# Mutations in a minibinder against a bacterial CopG family regulator

The target is a CopG family transcriptional regulator from bacteria.

Target sequence: MEQRIGIVAIIIDRPASVADVNLILHEHADLIVGRMGLPKAAPGIAVISLVVLGYQDKISSLSGKLGQVSGVVCNTVYSKHRVDA

Starting binder sequence: NNWLTPAQVMAVLLGLVEELKGVIRRQGSRDEARRAIAARVREVAAWIRRRLPPGTRVTASSTVRRLPDGRHRATVSMKVGDVEFQINAAARLN

The two are predicted to dock like this:
């Protein structure tokens, strides 16, 4: 079992969903090394970029929960580099 | 032309994570850690502010929270213009 580093890109085009996204991110704070957010990237659009570090099943769970929120699209990119290597 | 971009600000903050863990490890209490983290964050925020266009708003704050596993997590939040940044660093106290 190995930890992975990755980037989660989050686009929110439904302002009412921002609170739900923030709650999910708060619940997974142990995975999030860093976060960059633009609350008004365009009218009605918020963007969040995360740097995550954790076991891949935990990061996948985060991505899955985010993807279930209405108006939220997210995508995860993993580094080829392994933290324990 | 030497102004920091949002990506460069994020890189500076991510580079701070290991340093902040070291700051936490040297403290004997949460209150000491909170003060040491806040002091370092003020220095970094000032460094970033000097490398941004005049008039760019920069605010920064930090918290330190005890985790169930006995570590302490420093959370640093910074806003640079309209862009919001956050990093987390966790370690055990001295």
């Amino acid at each position: 079992m190995e930890q992975r580093i990755g980037i989660v890109a989050i686009i929110i085009d439904r302002p009412a969903s921002v609170a739900d996204v923030n709650l999910i991110l708060h619940e997974h704070a142990d995975l999030i090394v860093g976060r960059m957010g633009l609350p008004k990237a365009a009218p009605g659009i918020a963007v969040i970029s995360l740097v995550v570090l954790g076991y891949q099943d935990k990061i996948s769970s985060l991505s899955g929960k985010l993807g279930q929120v209405s108006g939220v699209v997210c995508n995860t990119v993993y580094s080829k580099h392994r933290v324990d290597a | 032309n030497n102004w920091l971009t949002p990506a460069q600000v994020m890189a500076v903050l991510l580079g701070l994570v290991e340093e902040l863990k070291g700051v936490i490890r040297r403290q004997g209490s949460r209150d000491e850690a909170r003060r040491a983290i806040a002091a370092r964050v003020r220095e970094v925020a000032a460094w970033i502010r000097r490398r941004l266009p005049p008039g760019t708003r920069v605010t920064a704050s930090s918290t330190v929270r005890r985790l169930p596993d006995g570590r302490h997590r420093a959370t640093v939040s910074m806003k640079v213009g309209d862009v919001e940044f956050q990093i987390n660093a966790a370690a055990r106290l001295n």

All structures and binding effects described here are predicted by computation, and none is measured in the laboratory.

1. Upon mutation E84I, the complex is predicted to form less readily than with the starting design, which serves as the initial reference. In the binder's third strand, either residue makes a backbone hydrogen bond with target Gly37 and rests against target Pro39. These unchanged contacts do not explain the loss, and Glu84 stays.

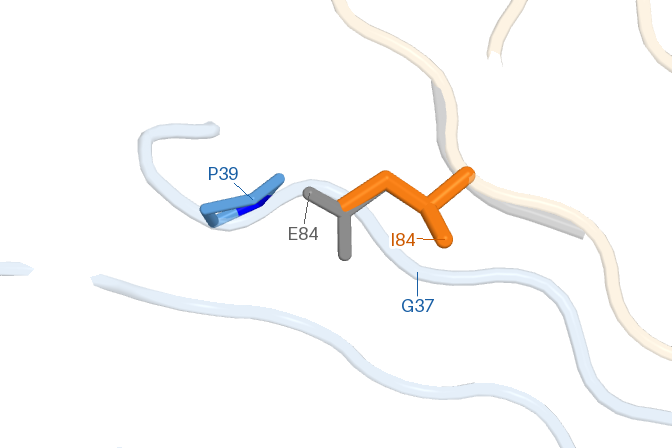
E84I beside target Gly37 and Pro39, with the old side chain in gray, the new one in orange and target residues in blue. Only one of the repeated predictions is pictured each time, with dashes for its possible hydrogen bonds; some don't hold up in repeat predictions, and the text doesn't count them.

2. If the binder is edited by V17N, it is expected to bind less strongly. Val17, in the first helix, lies against target Val33, whereas asparagine only grazes it, and binder Met10 also loses contact with target Met36. A polar amide is probably a poor partner for this hydrophobic spot, and valine is retained.

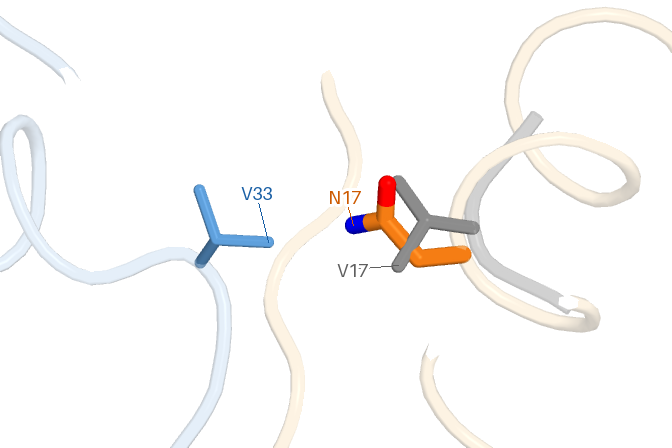
V17N with target Val33.

3. In comparison to the reference, the binder carrying N88F shows a predicted loss of affinity. The side chain of Asn88, in the third strand, hydrogen-bonds to the backbone of target Ile32. Phenylalanine leans on Ile32 and preserves the main-chain bond to target Val33, but its ring cannot supply the side-chain bond. The added packing apparently fails to compensate, so Asn88 remains.

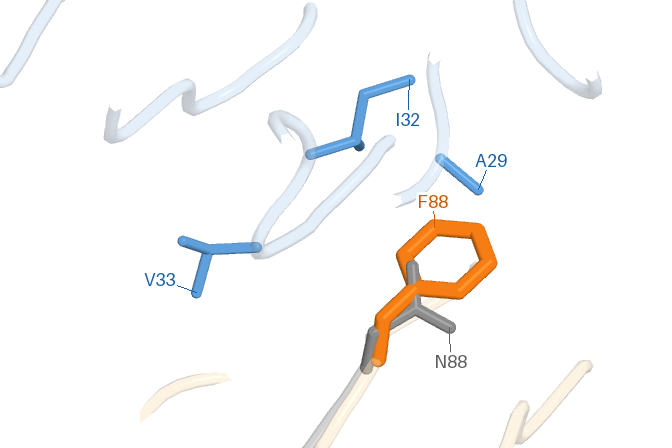
N88F with target Ala29, Ile32 and Val33.

4. Mutation R73I improves the predicted affinity. Arg73, in the second strand, hardly meets target Ala29 and Asp30, while isoleucine settles against both. Elsewhere, binder Arg65 gains packing against target His26 and a hydrogen bond to its backbone, and binder Arg71 forms a salt bridge with Asp30, although binder Leu14 loses target Val51. The compact side chain may let this sheet sit closer to the target helix. R73I enters the reference.

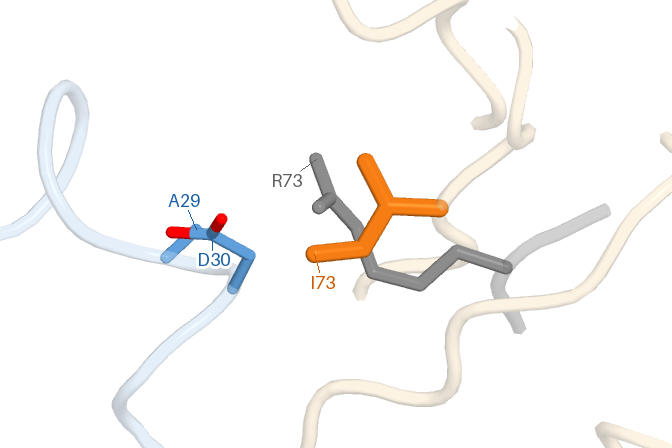
R73I with target Ala29 and Asp30.

5. Upon mutation R65K, the modelled complex forms far less readily. Arg65, in the first strand, lies against target His26 and bonds to its backbone. Lysine still hydrogen-bonds to His26, but both the packing and the bond to the backbone are gone. Since the charge is conserved, the reach and flat guanidinium group of arginine seem to be what matters, and it is kept.

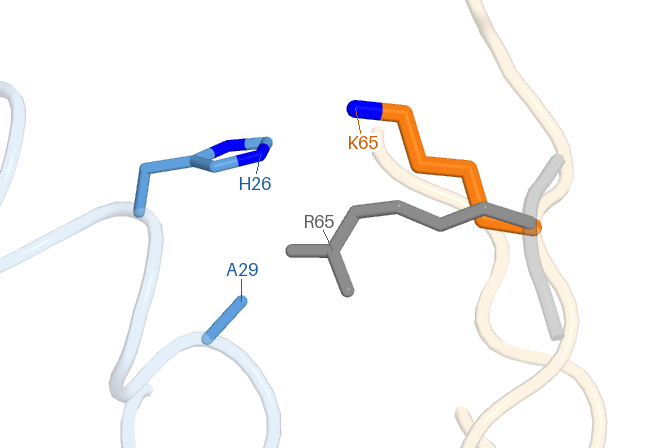
R65K with target His26 and Ala29.

6. With V83Y, the binder is predicted to bind more strongly. Valine and tyrosine at this third-strand position both touch target Met36 and Leu38. The partners are the same, but the larger aromatic ring plausibly covers their hydrophobic side chains more fully. The reference now carries R73I/V83Y.

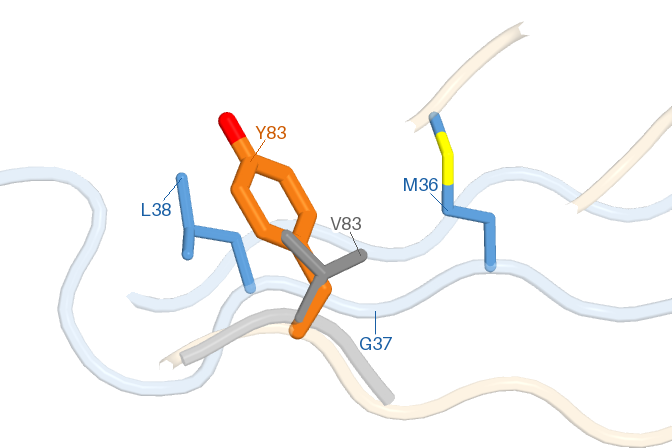
V83Y with target Met36, Gly37 and Leu38.

7. Relative to the reference, the binder carrying N88I shows a large loss of computed affinity. Asn88 at this stage hydrogen-bonds to the backbones of target Ala29 and Ile32. Isoleucine contacts both residues and keeps the main-chain link to target Val33, but forfeits the side-chain bonds. Binder Ile73 also parts from target Ala29 and Asp30, while binder Met10 picks up target Gly34. As with phenylalanine, hydrophobic bulk appears unable to replace a polar anchor, and Asn88 stays.

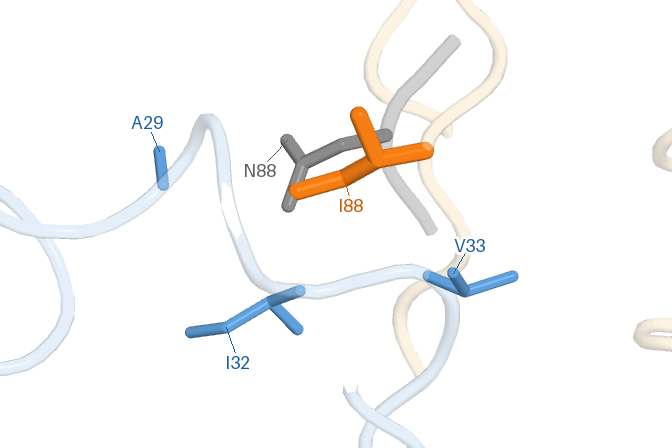
N88I with target Ala29, Ile32 and Val33.

8. Mutation D82M leaves the predicted affinity about as it is. Asp82 sits in a binder loop, only brushing target Gly37, Leu38 and Pro39. Methionine makes firmer contact with Leu38, yet this brings no clear benefit, perhaps because the site is peripheral. The mutation is not carried forward.

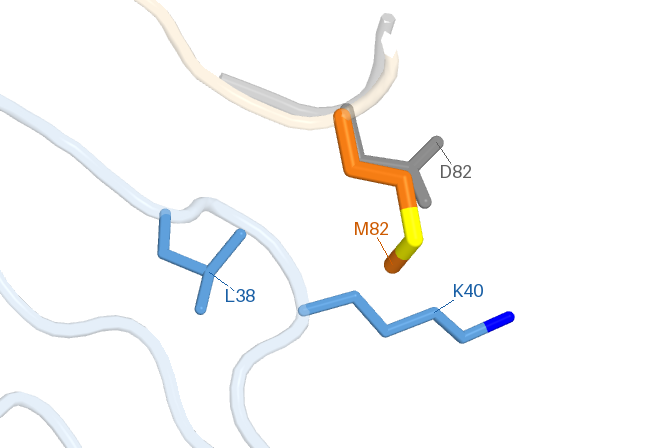
D82M with target Leu38 and Lys40.

9. Upon mutation Y83H, the complex is expected to form less readily. Histidine touches target Met36 and Leu38, just as tyrosine does. Its ring is smaller and more polar, however, which suggests that aromaticity alone is insufficient on this nonpolar patch. Tyr83 is retained.

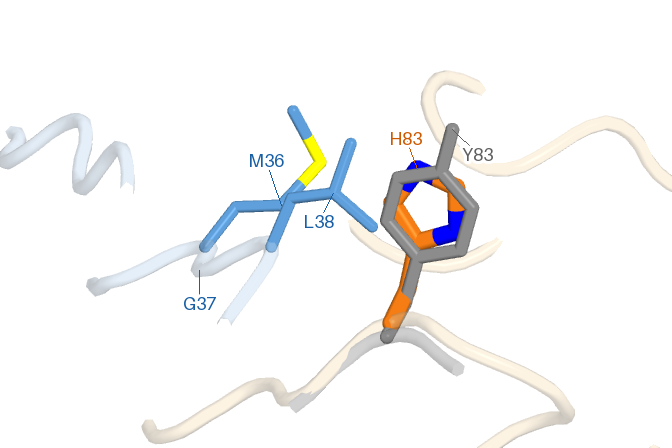
Y83H with target Met36, Gly37 and Leu38.

10. If the binder is edited by L67G, it is predicted to bind much less strongly. Leu67, in the first strand, has only marginal contact with target Asp30, and glycine has no stable contact with the target. Binder Ile73 also loses target Ala29. So large an effect is probably indirect: leucine may brace the neighbouring interface residues, and flexible glycine tends to destabilize strands. Leu67 remains.

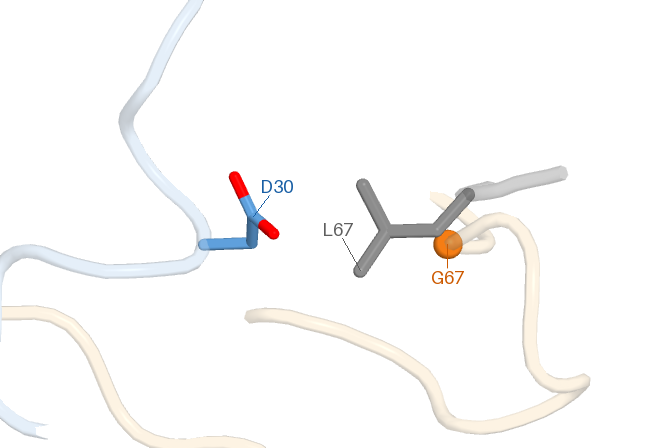
L67G with target Asp30.

11. In comparison to the reference, the binder carrying Q86A shows a gain in predicted affinity. In the third strand, glutamine and alanine alike lie against target Arg35 and share backbone hydrogen bonding with it. The contacts offer no explanation, though a small side chain might relieve crowding beside the arginine. The reference becomes R73I/V83Y/Q86A.

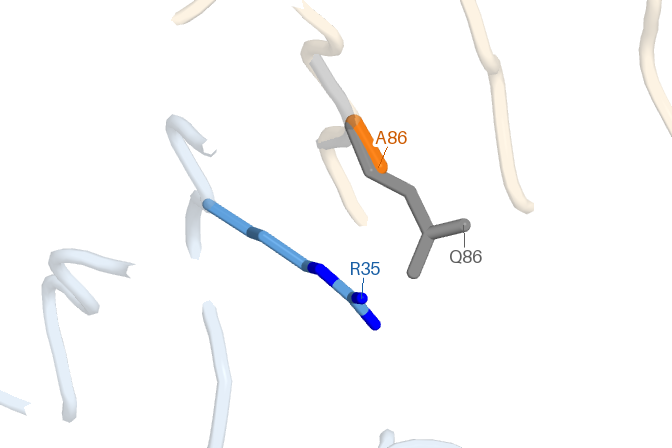
Q86A with target Arg35.

12. Mutation Y83K weakens the computed affinity. In the current reference Tyr83 rests on target Leu38, and lysine does too. A flexible, charged chain presumably covers leucine less well than a broad ring, consistent with the advantage of tyrosine over valine and histidine. Tyr83 stays.

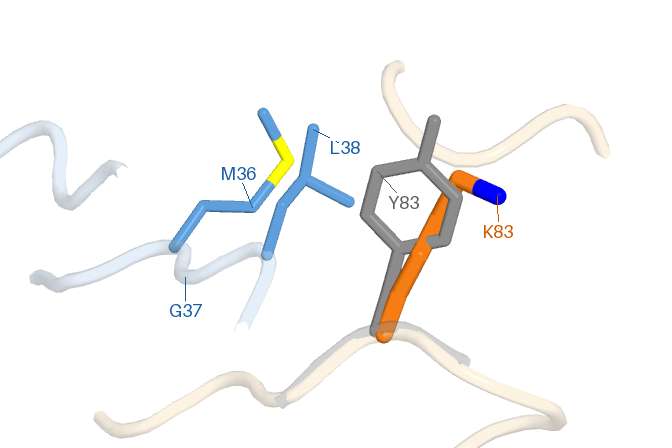
Y83K with target Met36, Gly37 and Leu38.

13. Upon mutation R71M, the modelled complex forms less readily. Arg71, in the second strand, makes a salt bridge with target Asp30, whereas neutral methionine finds no lasting contact with the target. The lost charge pair is the likely cause, and arginine is kept.

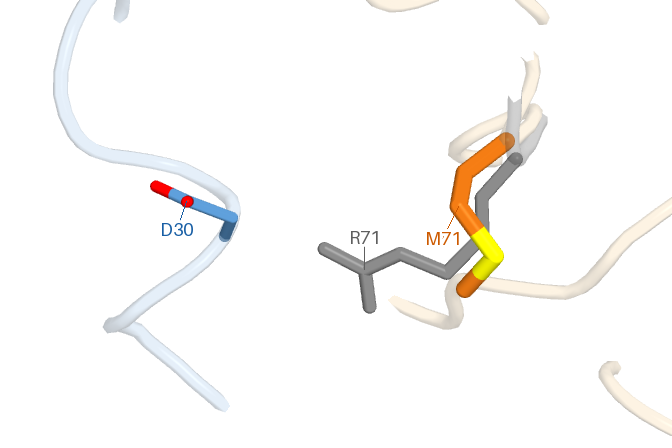
R71M with target Asp30.

14. With L14I, the binder is expected to bind about as strongly as before. Leu14, in the first helix, contacts target Val33, and isoleucine reaches target Val51 as well. The site seems to accept either of these similar hydrophobic residues, with no evident reward for the extra contact. The reference keeps leucine.

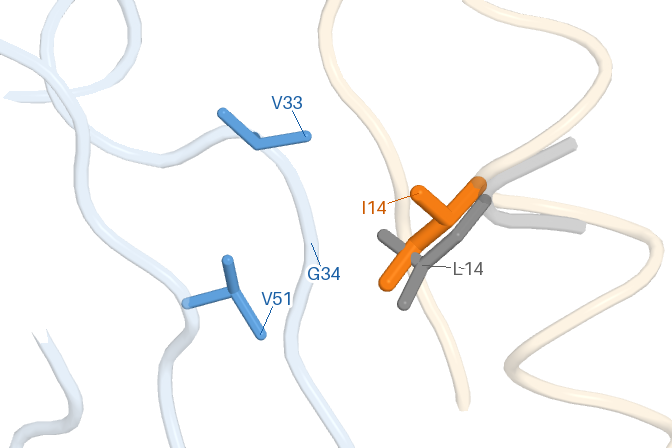
L14I with target Val33, Gly34 and Val51.

15. Relative to the reference, the binder carrying D82E shows essentially no change in predicted affinity. Glutamate, like aspartate, merely skims target Gly37, Leu38 and Pro39. Together with the methionine result, this suggests that the loop side chain contributes little, and Asp82 remains.

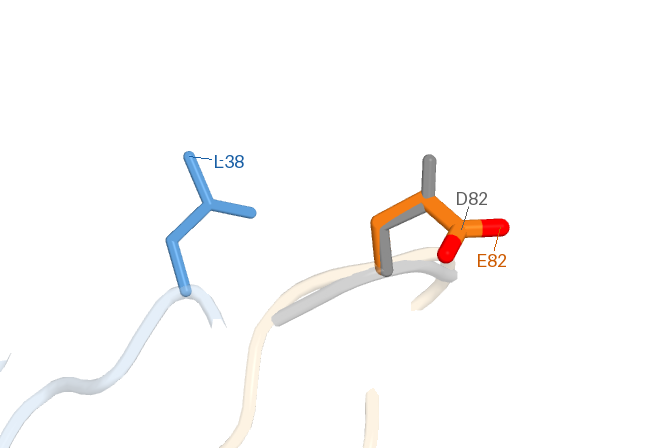
D82E with target Leu38.

16. Mutation I73R, which restores the original residue, weakens the predicted affinity. Close contact with target Ala29 and Asp30 dwindles to a faint touch. Binder Arg65 loses its packing and hydrogen bond with target His26, and the salt bridge from binder Arg71 to Asp30 disappears. This mirrors trial 4 and supports the inference that Ile73 helps position the nearby arginines, so it is retained.

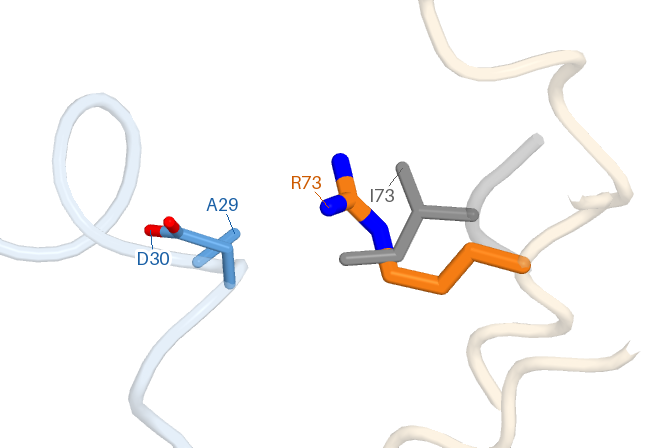
I73R with target Ala29 and Asp30.

The best design overall carries R73I/V83Y/Q86A. It is predicted to bind far more strongly than the starting design, and its interface is modelled with confidence.

Final binder sequence: NNWLTPAQVMAVLLGLVEELKGVIRRQGSRDEARRAIAARVREVAAWIRRRLPPGTRVTASSTVRRLPDGRHIATVSMKVGDYEFAINAAARLN

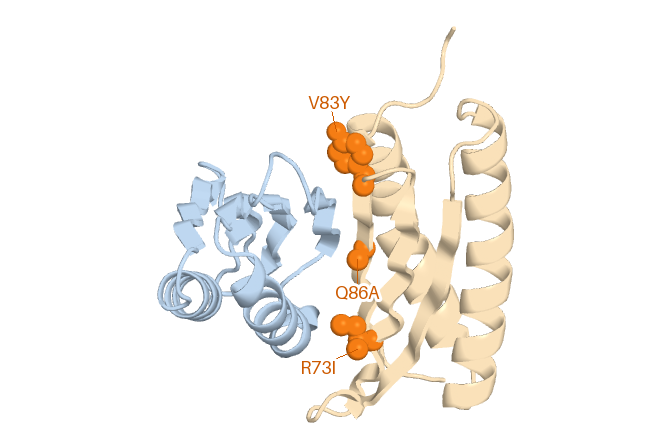
The whole final complex, with the target in pale blue, the binder in pale orange and the side chains that differ from the start as orange spheres.

For this target, the predictions favor a binder strand that pairs through its backbone with target Val33, Arg35 and Gly37, using binder positions 88, 86 and 84 respectively. Along that strand they favor asparagine at 88 for its bonds to the target backbone, alanine over glutamine at 86, glutamate over isoleucine at 84, and a broad tyrosine ring at 83 against target Leu38. Hydrophobic side chains cover the adjoining surface, with binder Met10 and the untested Phe85 on target Met36 and leucine or isoleucine at 14 on target Val33. Valine is preferred to asparagine at 17.

At the target helix, the predictions favor compact, nonpolar Ile73 against Ala29 and Asp30, together with Arg65 for target His26, Arg71 for target Asp30, and Leu67 as probable support. The largest predicted penalties come from lysine at 65, glycine at 67 and isoleucine at 88. Phenylalanine at 88, histidine or lysine at 83, methionine at 71 and arginine at 73 are also disfavored, while position 82 appears indifferent among the residues tried.